Fitting a minibinder to a GFA family protein

How can a small protein cover a greasy surface without stranding the polar groups mixed into it? That was the problem posed by this GFA family protein from Alphaproteobacteria, whose strands and loops offered methionine, proline, leucine and phenylalanine beside charged side chains and backbone amides.

The target, possibly one domain of the full protein: MVAPFQGGCRCGAIRYEVSAEPMATMNCHCRDCQYASGTGFSTVAVVPAAAFKLTKGEPRRFTVKGDSGQDITRCFCEVCGTPLFSEPPGGQIMVVKAGSLDDPSWLKIGGALYTKSAQPWAHIDPNGLKFERMPPGAPGVQ

The 92-residue starting minibinder: QHKMTIKDEDLELLKESDVSPRQGLGILFFGFFVNGADDKPILEFDDGTVVSDDELTMEGLMKISKEAASGDTLEEAVEKLKNNSIEKYINQ

Initially, the binder's second helix lay across the site, with its Phe30 against target Met26, Val46, Ile93, Leu113, Met134 and Pro135. The first and third helices added flanking contacts. A script chose the substitutions, always in the binder, and each trial was built on and compared with the running best. Every structure and binding effect here was predicted by computer, not measured in a laboratory.

1. Here's the deal with the p.Lys3Leu and p.Phe32Glu variant: it was predicted to bind worse, and was dropped. Binder Phe32 had rested on target Pro139, which Lys3 only grazed. Glutamate is a poor substitute for an aromatic ring against proline, but the variant had no reliable placement to confirm that explanation.

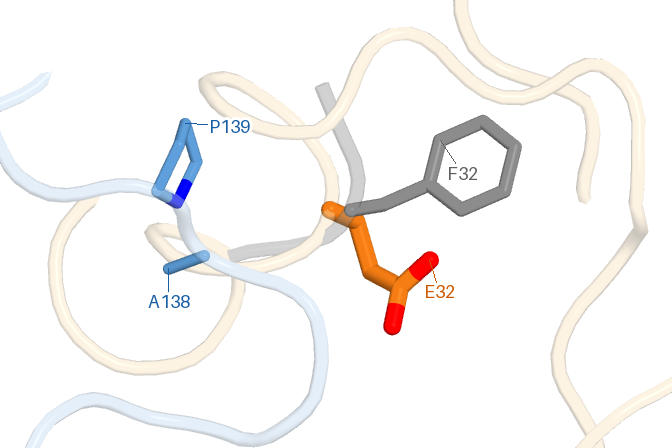
The p.Phe32Glu site near target Ala138 and Pro139, with the old side chain gray, the new one orange and target residues blue. These views use one predicted model apiece and draw its polar contacts as dashes; the discussion ignores those that don't recur across predictions.

2. Affinity annotation (p.Asp18Asn, p.Gly26Leu, p.Gly36His): no predicted departure from the running best, which stayed. Binder Leu26 gained packing on target Met23, and binder His36 on target Pro139. However, binder Phe30 lost target Met26 and Ile93, and binder Gln23 lost its hydrogen bond to the target's Lys108 backbone. Gains and losses may have cancelled.

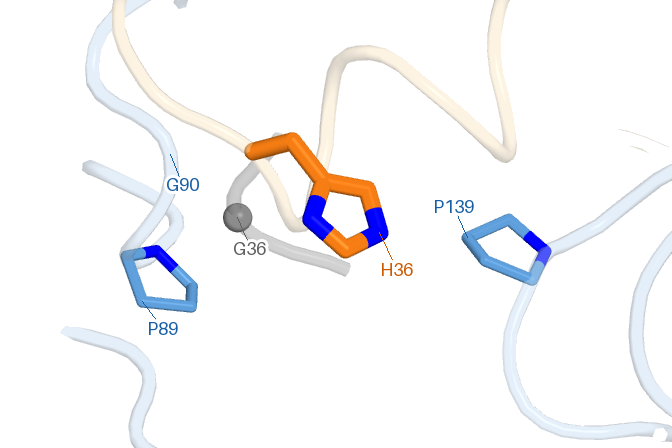
The p.Gly36His site with target Pro89, Gly90 and Pro139.

3. Together, p.Leu13Lys, p.Gln23Asn and p.Ser65Tyr appeared to improve predicted binding greatly, and all were carried forward. The binder shifted. Its shorter Asn23 exchanged the bond to target Lys108 for packing on target Ala24 and hydrogen bonds to Thr25, including its backbone. An amide, both donor and acceptor, suits such a strand. Binder residue 13 moved from target Phe131 to Leu129, near the like-charged Lys130, while binder Tyr65 brushed target Met23. No substitution could take sole credit.

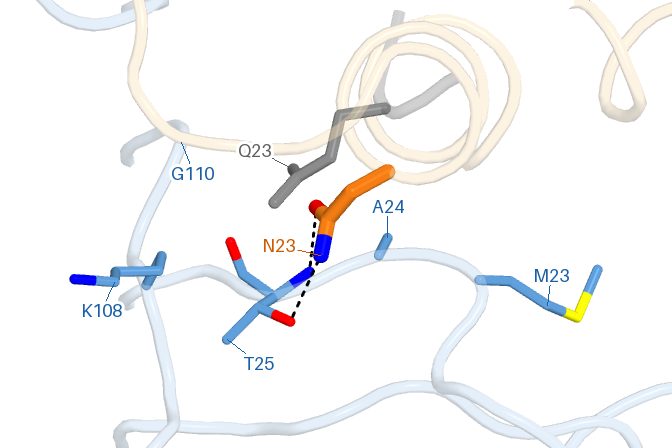
The p.Gln23Asn site with target Ala24, Thr25 and Lys108.

4. With p.Lys3Phe and p.Gly31Tyr, the deal was weaker predicted binding, so neither stayed. Binder Tyr31 packed on target Pro135 and Ala138, which glycine had only skimmed. But binder residue 3 lost its backbone hydrogen bond to target Gly137, and binder Met4 left target Pro136. The added bulk may have disturbed the fit along this loop.

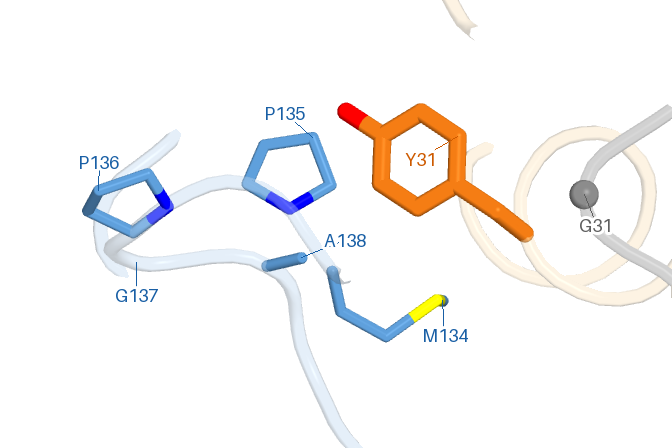
The p.Gly31Tyr site beside the target loop from Met134 to Ala138.

5. Affinity annotation (p.Val19Tyr, p.Asn23Ser): a large predicted decline from the running best. Binder Val19 had fitted against target Lys108, Ile109 and Gly110, and binder Asn23 had bonded to target Thr25. No convincing arrangement emerged for this discarded variant. Tyrosine might have been too large, or serine too short.

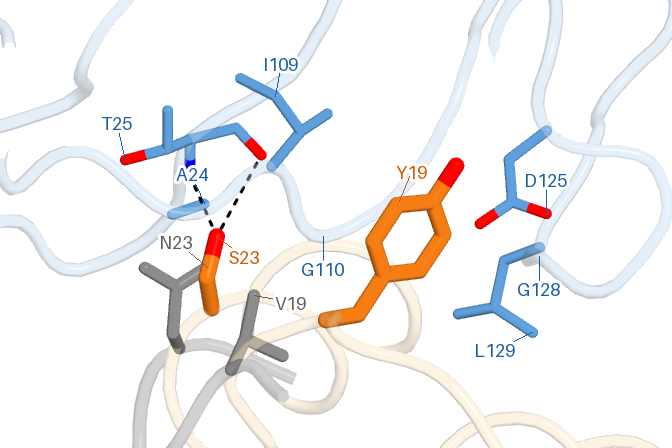
The p.Val19Tyr and p.Asn23Ser sites with target Ala24, Thr25, Ile109 and Gly110.

6. The pair p.His2Gln and p.Lys13Leu appeared to have little effect on predicted binding, and was not adopted. Binder Gln2 kept the packing on target Pro139 but lost histidine's bond to the Gly137 backbone. Binder Leu13 removed the like-charge pairing with target Lys130, yet scarcely reached Leu129. This suggested that lysine had not been the main source of trial 3's gain.

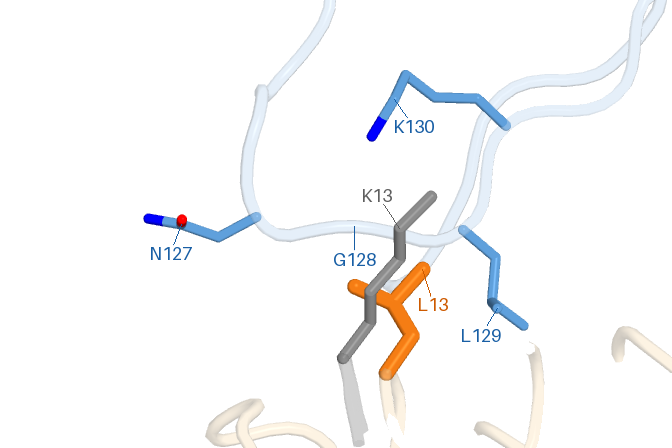
The p.Lys13Leu site with target Leu129 and Lys130.

7. As for the p.Leu28His and p.Phe33Leu variant, it was predicted to bind much worse and was set aside. Binder Leu28 had packed on target Leu129, and binder Phe33 on target Met23 and Ile93. Both replacements only grazed those partners. A more polar side chain and a smaller one plausibly left greasy surface poorly covered.

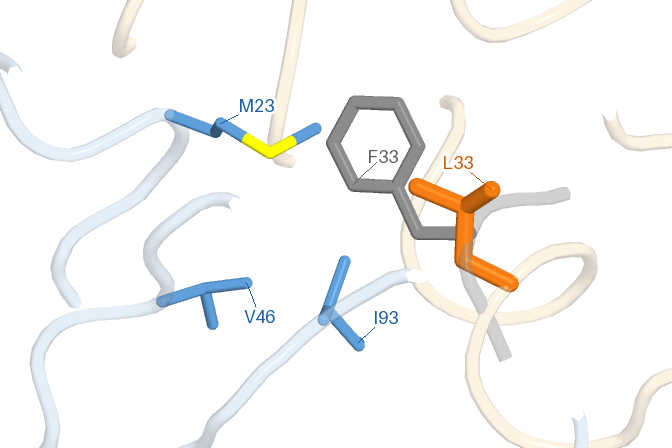
The p.Phe33Leu site with target Met23, Val46 and Ile93.

8. Affinity annotation (p.Asp18Gly, p.Phe33Tyr, p.Asn35His): a predicted decline, leaving the running best in place. The binder repositioned, and its residue 35 moved from target Pro139 to Cys30 and Tyr114. Binder Gly18 gave up packing on target Lys108, and binder Tyr33 no longer sat firmly on target Met23 and Ile93. The new contacts apparently did not compensate.

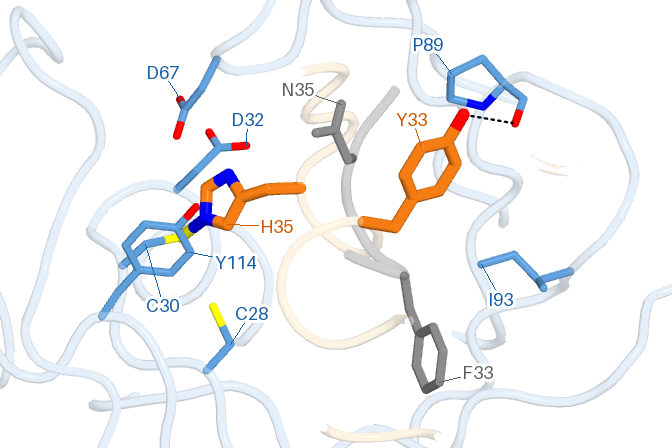
The p.Asn35His and p.Phe33Tyr sites with target Cys30, Ile93 and Tyr114, the old binder laid onto the new pose.

9. Combining p.Asp18Tyr and p.Val19Glu appeared to impair predicted binding severely, and both were rejected. Binder Asp18 had leaned on target Lys108, with binder Val19 against the target's Lys108 to Gly110 stretch. The variant could not be placed with confidence. As in trial 5, losing the compact, nonpolar valine was one possible cause.

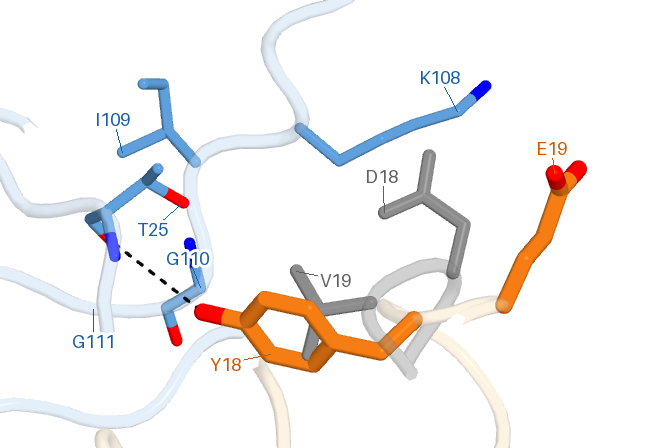
The p.Asp18Tyr and p.Val19Glu sites with target Lys108, Ile109 and Gly110.

10. Here's the deal with p.Asp10Ile, p.Asn23Leu and p.Phe33Ile: predicted binding fell sharply, and none was kept. The binder's original residues had contacted target Leu129, Thr25 and the Met23 and Ile93 patch, respectively. No dependable complex emerged, but leucine cannot supply asparagine's side-chain hydrogen bonds, and isoleucine lacks phenylalanine's broad face.

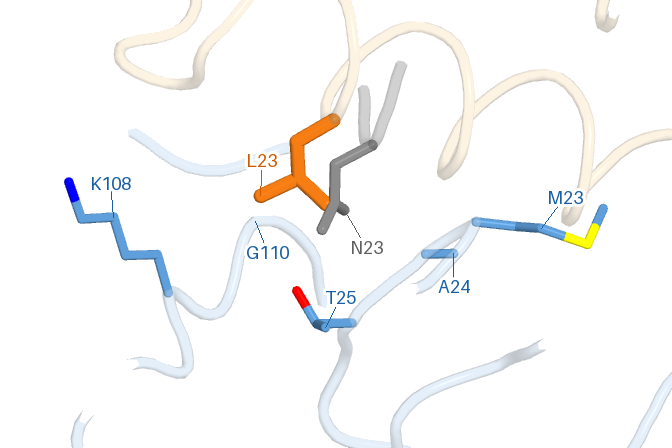
The p.Asn23Leu site with target Ala24 and Thr25.

11. Affinity annotation (p.Lys13Asn, p.Asn23His, p.Phe30Tyr): a predicted decline from the running best, which stood. Binder Asn13 loosened its hold on target Leu129. Binder His23 still bonded to the target's Thr25 backbone but lost the other bond to that residue. Binder Tyr30 kept phenylalanine's partners, although placing a hydroxyl among those nonpolar groups may have carried a cost.

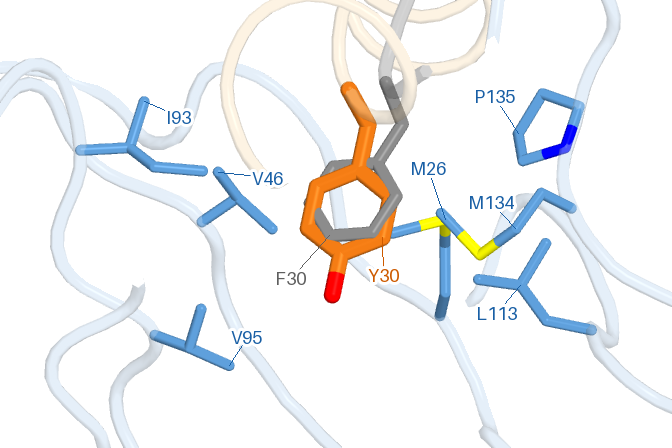
The p.Phe30Tyr site with target Met26, Val46, Ile93, Leu113 and Met134.

12. Together, p.Lys7Ser and p.Lys66Glu appeared to improve predicted binding, and joined the running best. Binder residue 7 had no lasting target contact before or after, and binder Glu66 merely came to brush target Pro48, so direct contacts explained little. Elsewhere, binder Arg22 gained packing on target Glu21 and Met23, and binder Leu28 on target Phe131. Binder Lys13 no longer lay close to target Lys130. Reduced positive charge or subtle reseating might have helped.

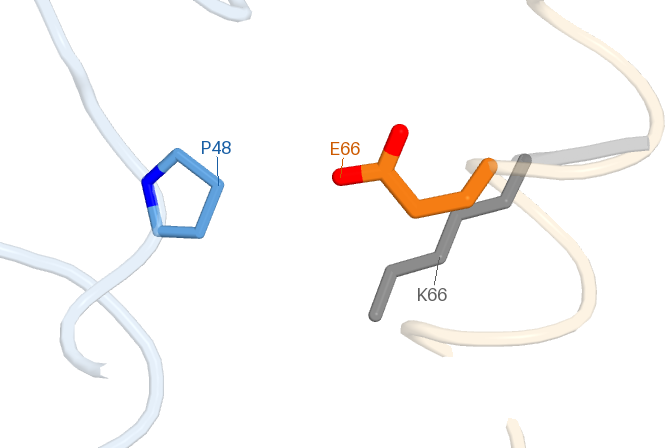
The p.Lys66Glu site with target Pro48.

13. For p.Met58Asn with p.Glu87Lys, the deal was much weaker predicted binding, and both were dropped. Binder residue 58 touched target Gln92 before and after, while binder residue 87 stayed off the target. The contacts did not explain the loss, though a polar replacement for methionine could have unsettled the binder's third helix.

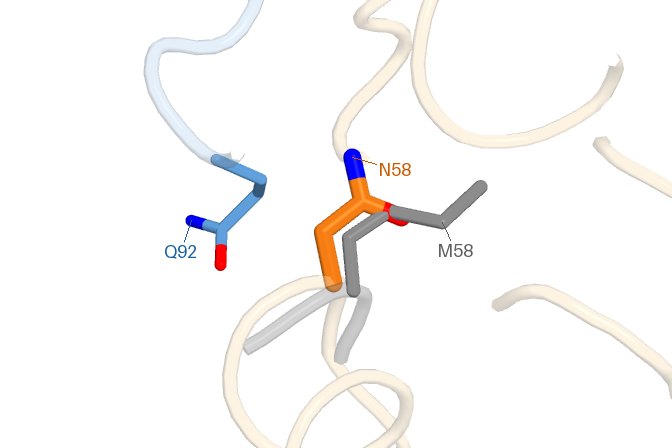
The p.Met58Asn site with target Gln92.

14. Affinity annotation (p.Asp10Thr, p.Tyr65His): a steep predicted decline, so the running best remained. Binder Tyr65 had by now both packed on target Met23 and hydrogen-bonded to its backbone. Histidine kept only the packing, perhaps lacking the reach. Binder Thr10 gained target Leu129, but the binder shifted and its Phe30 lost target Ile93.

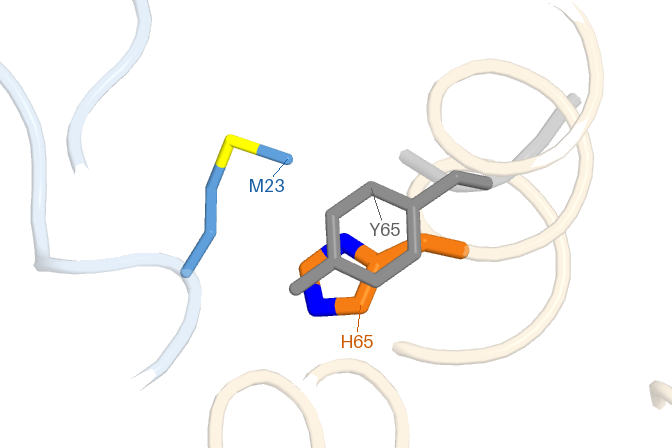
The p.Tyr65His site with target Met23.

15. The pair p.Thr5Ile and p.Met58Asn appeared to impair predicted binding and was discarded. Binder residue 5 still skimmed target Pro136, and binder residue 58 still met target Gln92. The contacts again offered no explanation, though the recurrence of Asn58 cast suspicion on it.

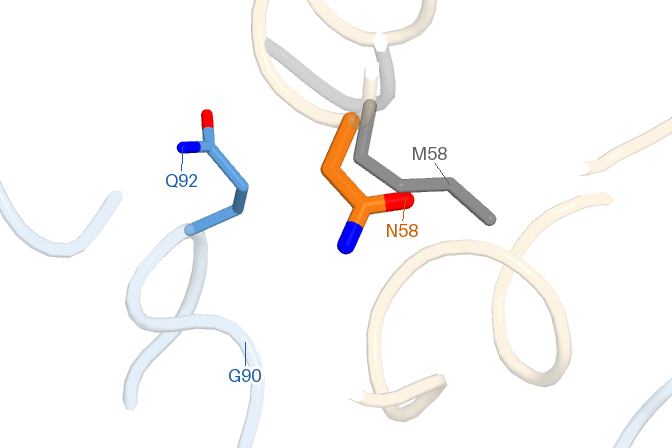
The p.Met58Asn site with target Gly90 and Gln92.

16. As for p.Ile27Phe, p.Phe32Tyr and p.Tyr65Met, the variant was predicted to bind far worse and went no further. Binder Phe27 kept isoleucine's partners and added target Met26, Gly111 and Leu113, but the binder shifted. Its Tyr32 lost a faint contact with target Gly137, and its Met65 packed on target Met23 without the backbone bond. The broader packing apparently could not offset these changes.

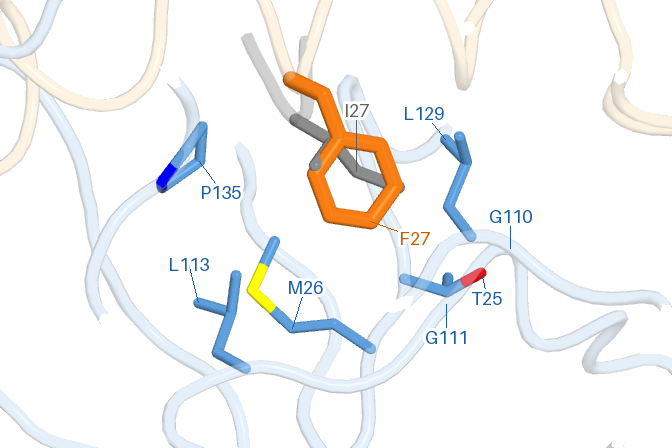
The p.Ile27Phe site with target Met26, Gly110, Gly111, Leu113 and Leu129.

17. Affinity annotation (p.Gln1Phe, p.Leu28Lys, p.Val34Ile): a large predicted decline, with nothing retained. Binder Gln1 had been free of the target, while binder Leu28 had covered target Phe131 and Pro136, and binder Val34 had met target Pro88. The variant's placement was unreliable, but a charge on Leu28's nonpolar patch was a plausible liability.

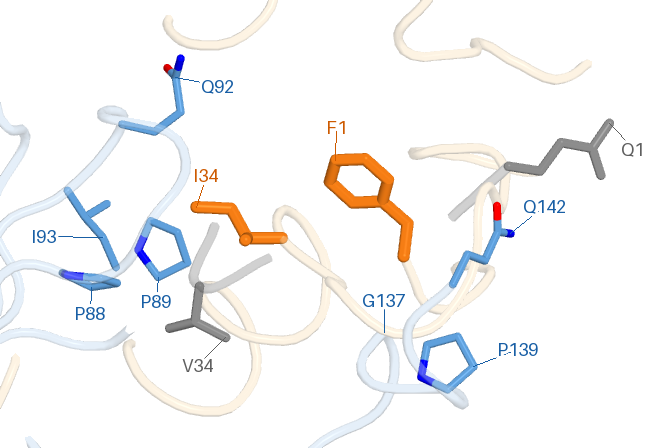
The p.Val34Ile and p.Gln1Phe sites with target Pro88, Ile93 and Pro139, the variant laid onto the earlier design's pose.

18. The trio p.Met4Ser, p.Leu14Ser and p.Ala37Arg appeared to impair predicted binding heavily and was rejected. Binder Ser4 lost methionine's packing on target Pro136 and Gly137, and binder Ser14 only grazed target Leu129, where leucine had packed. Binder residue 37 made no stable contact either way. The serines were probably too small and polar for these surfaces.

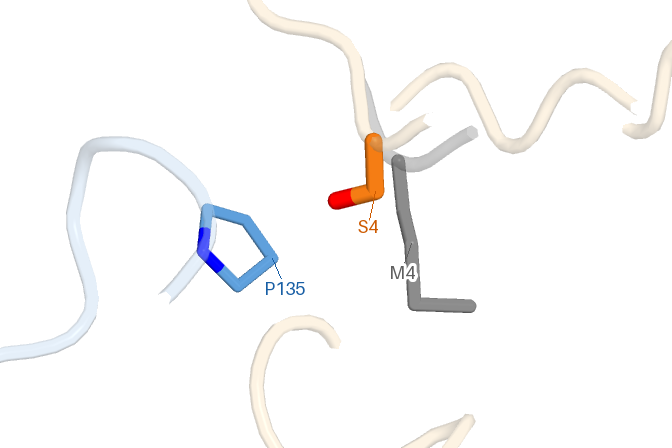
The p.Met4Ser site with target Pro135, the old binder laid onto the new pose.

19. Here's the deal with p.Thr5Ile and p.Ser85Lys: predicted binding weakened, and neither was kept. Binder residue 5 still only brushed target Pro136, and binder residue 85 remained off the target. The contacts left this unexplained, and Ile5 now shared the suspicion for trial 15.

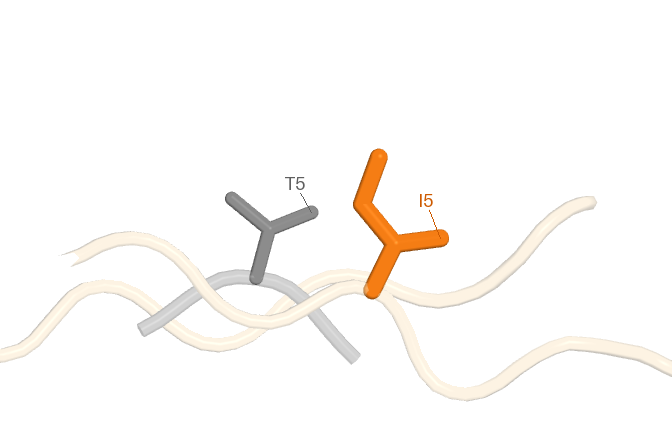
The p.Thr5Ile site, with no target residue close enough to be drawn.

The overall best came from trial 12 and carried p.Lys7Ser, p.Leu13Lys, p.Gln23Asn, p.Ser65Tyr and p.Lys66Glu. It had a confidently modelled interface and was predicted to bind far better than the start.

Its sequence: QHKMTISDEDLEKLKESDVSPRNGLGILFFGFFVNGADDKPILEFDDGTVVSDDELTMEGLMKIYEEAASGDTLEEAVEKLKNNSIEKYINQ

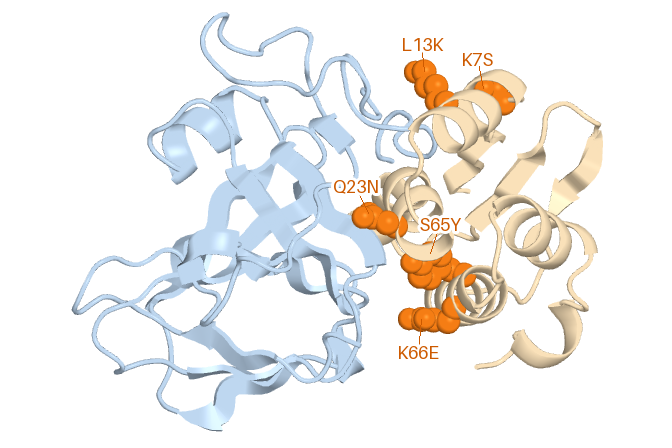
The final complex, with the target pale blue, the binder pale orange and side chains that differ from the start as orange spheres.

Because substitutions always came in groups, the lessons for individual positions remained inferences. The predictions favored a nonpolar second helix on the binder: Phe30 in the target's hollow around Met26, Val46 and Leu113, Phe33 over target Met23 and Ile93, and aliphatic Ile27 and Leu28 near target Phe131. Around it, they favored compact Val19 at target Gly110, Leu14 on target Leu129, Met4 on target Pro136, and Met58 in the third helix.

They also favored polar groups with the reach to bond to the target's backbone: binder Arg22 at target Glu21 and Pro22, binder Asn23 at target Thr25, and binder Tyr65 at target Met23. The changes to avoid, by these predictions, were shrinking or charging the nonpolar contacts, giving up the hydrogen bonds of Asn23 and Tyr65, and adding bulk that gained packing while displacing existing contacts.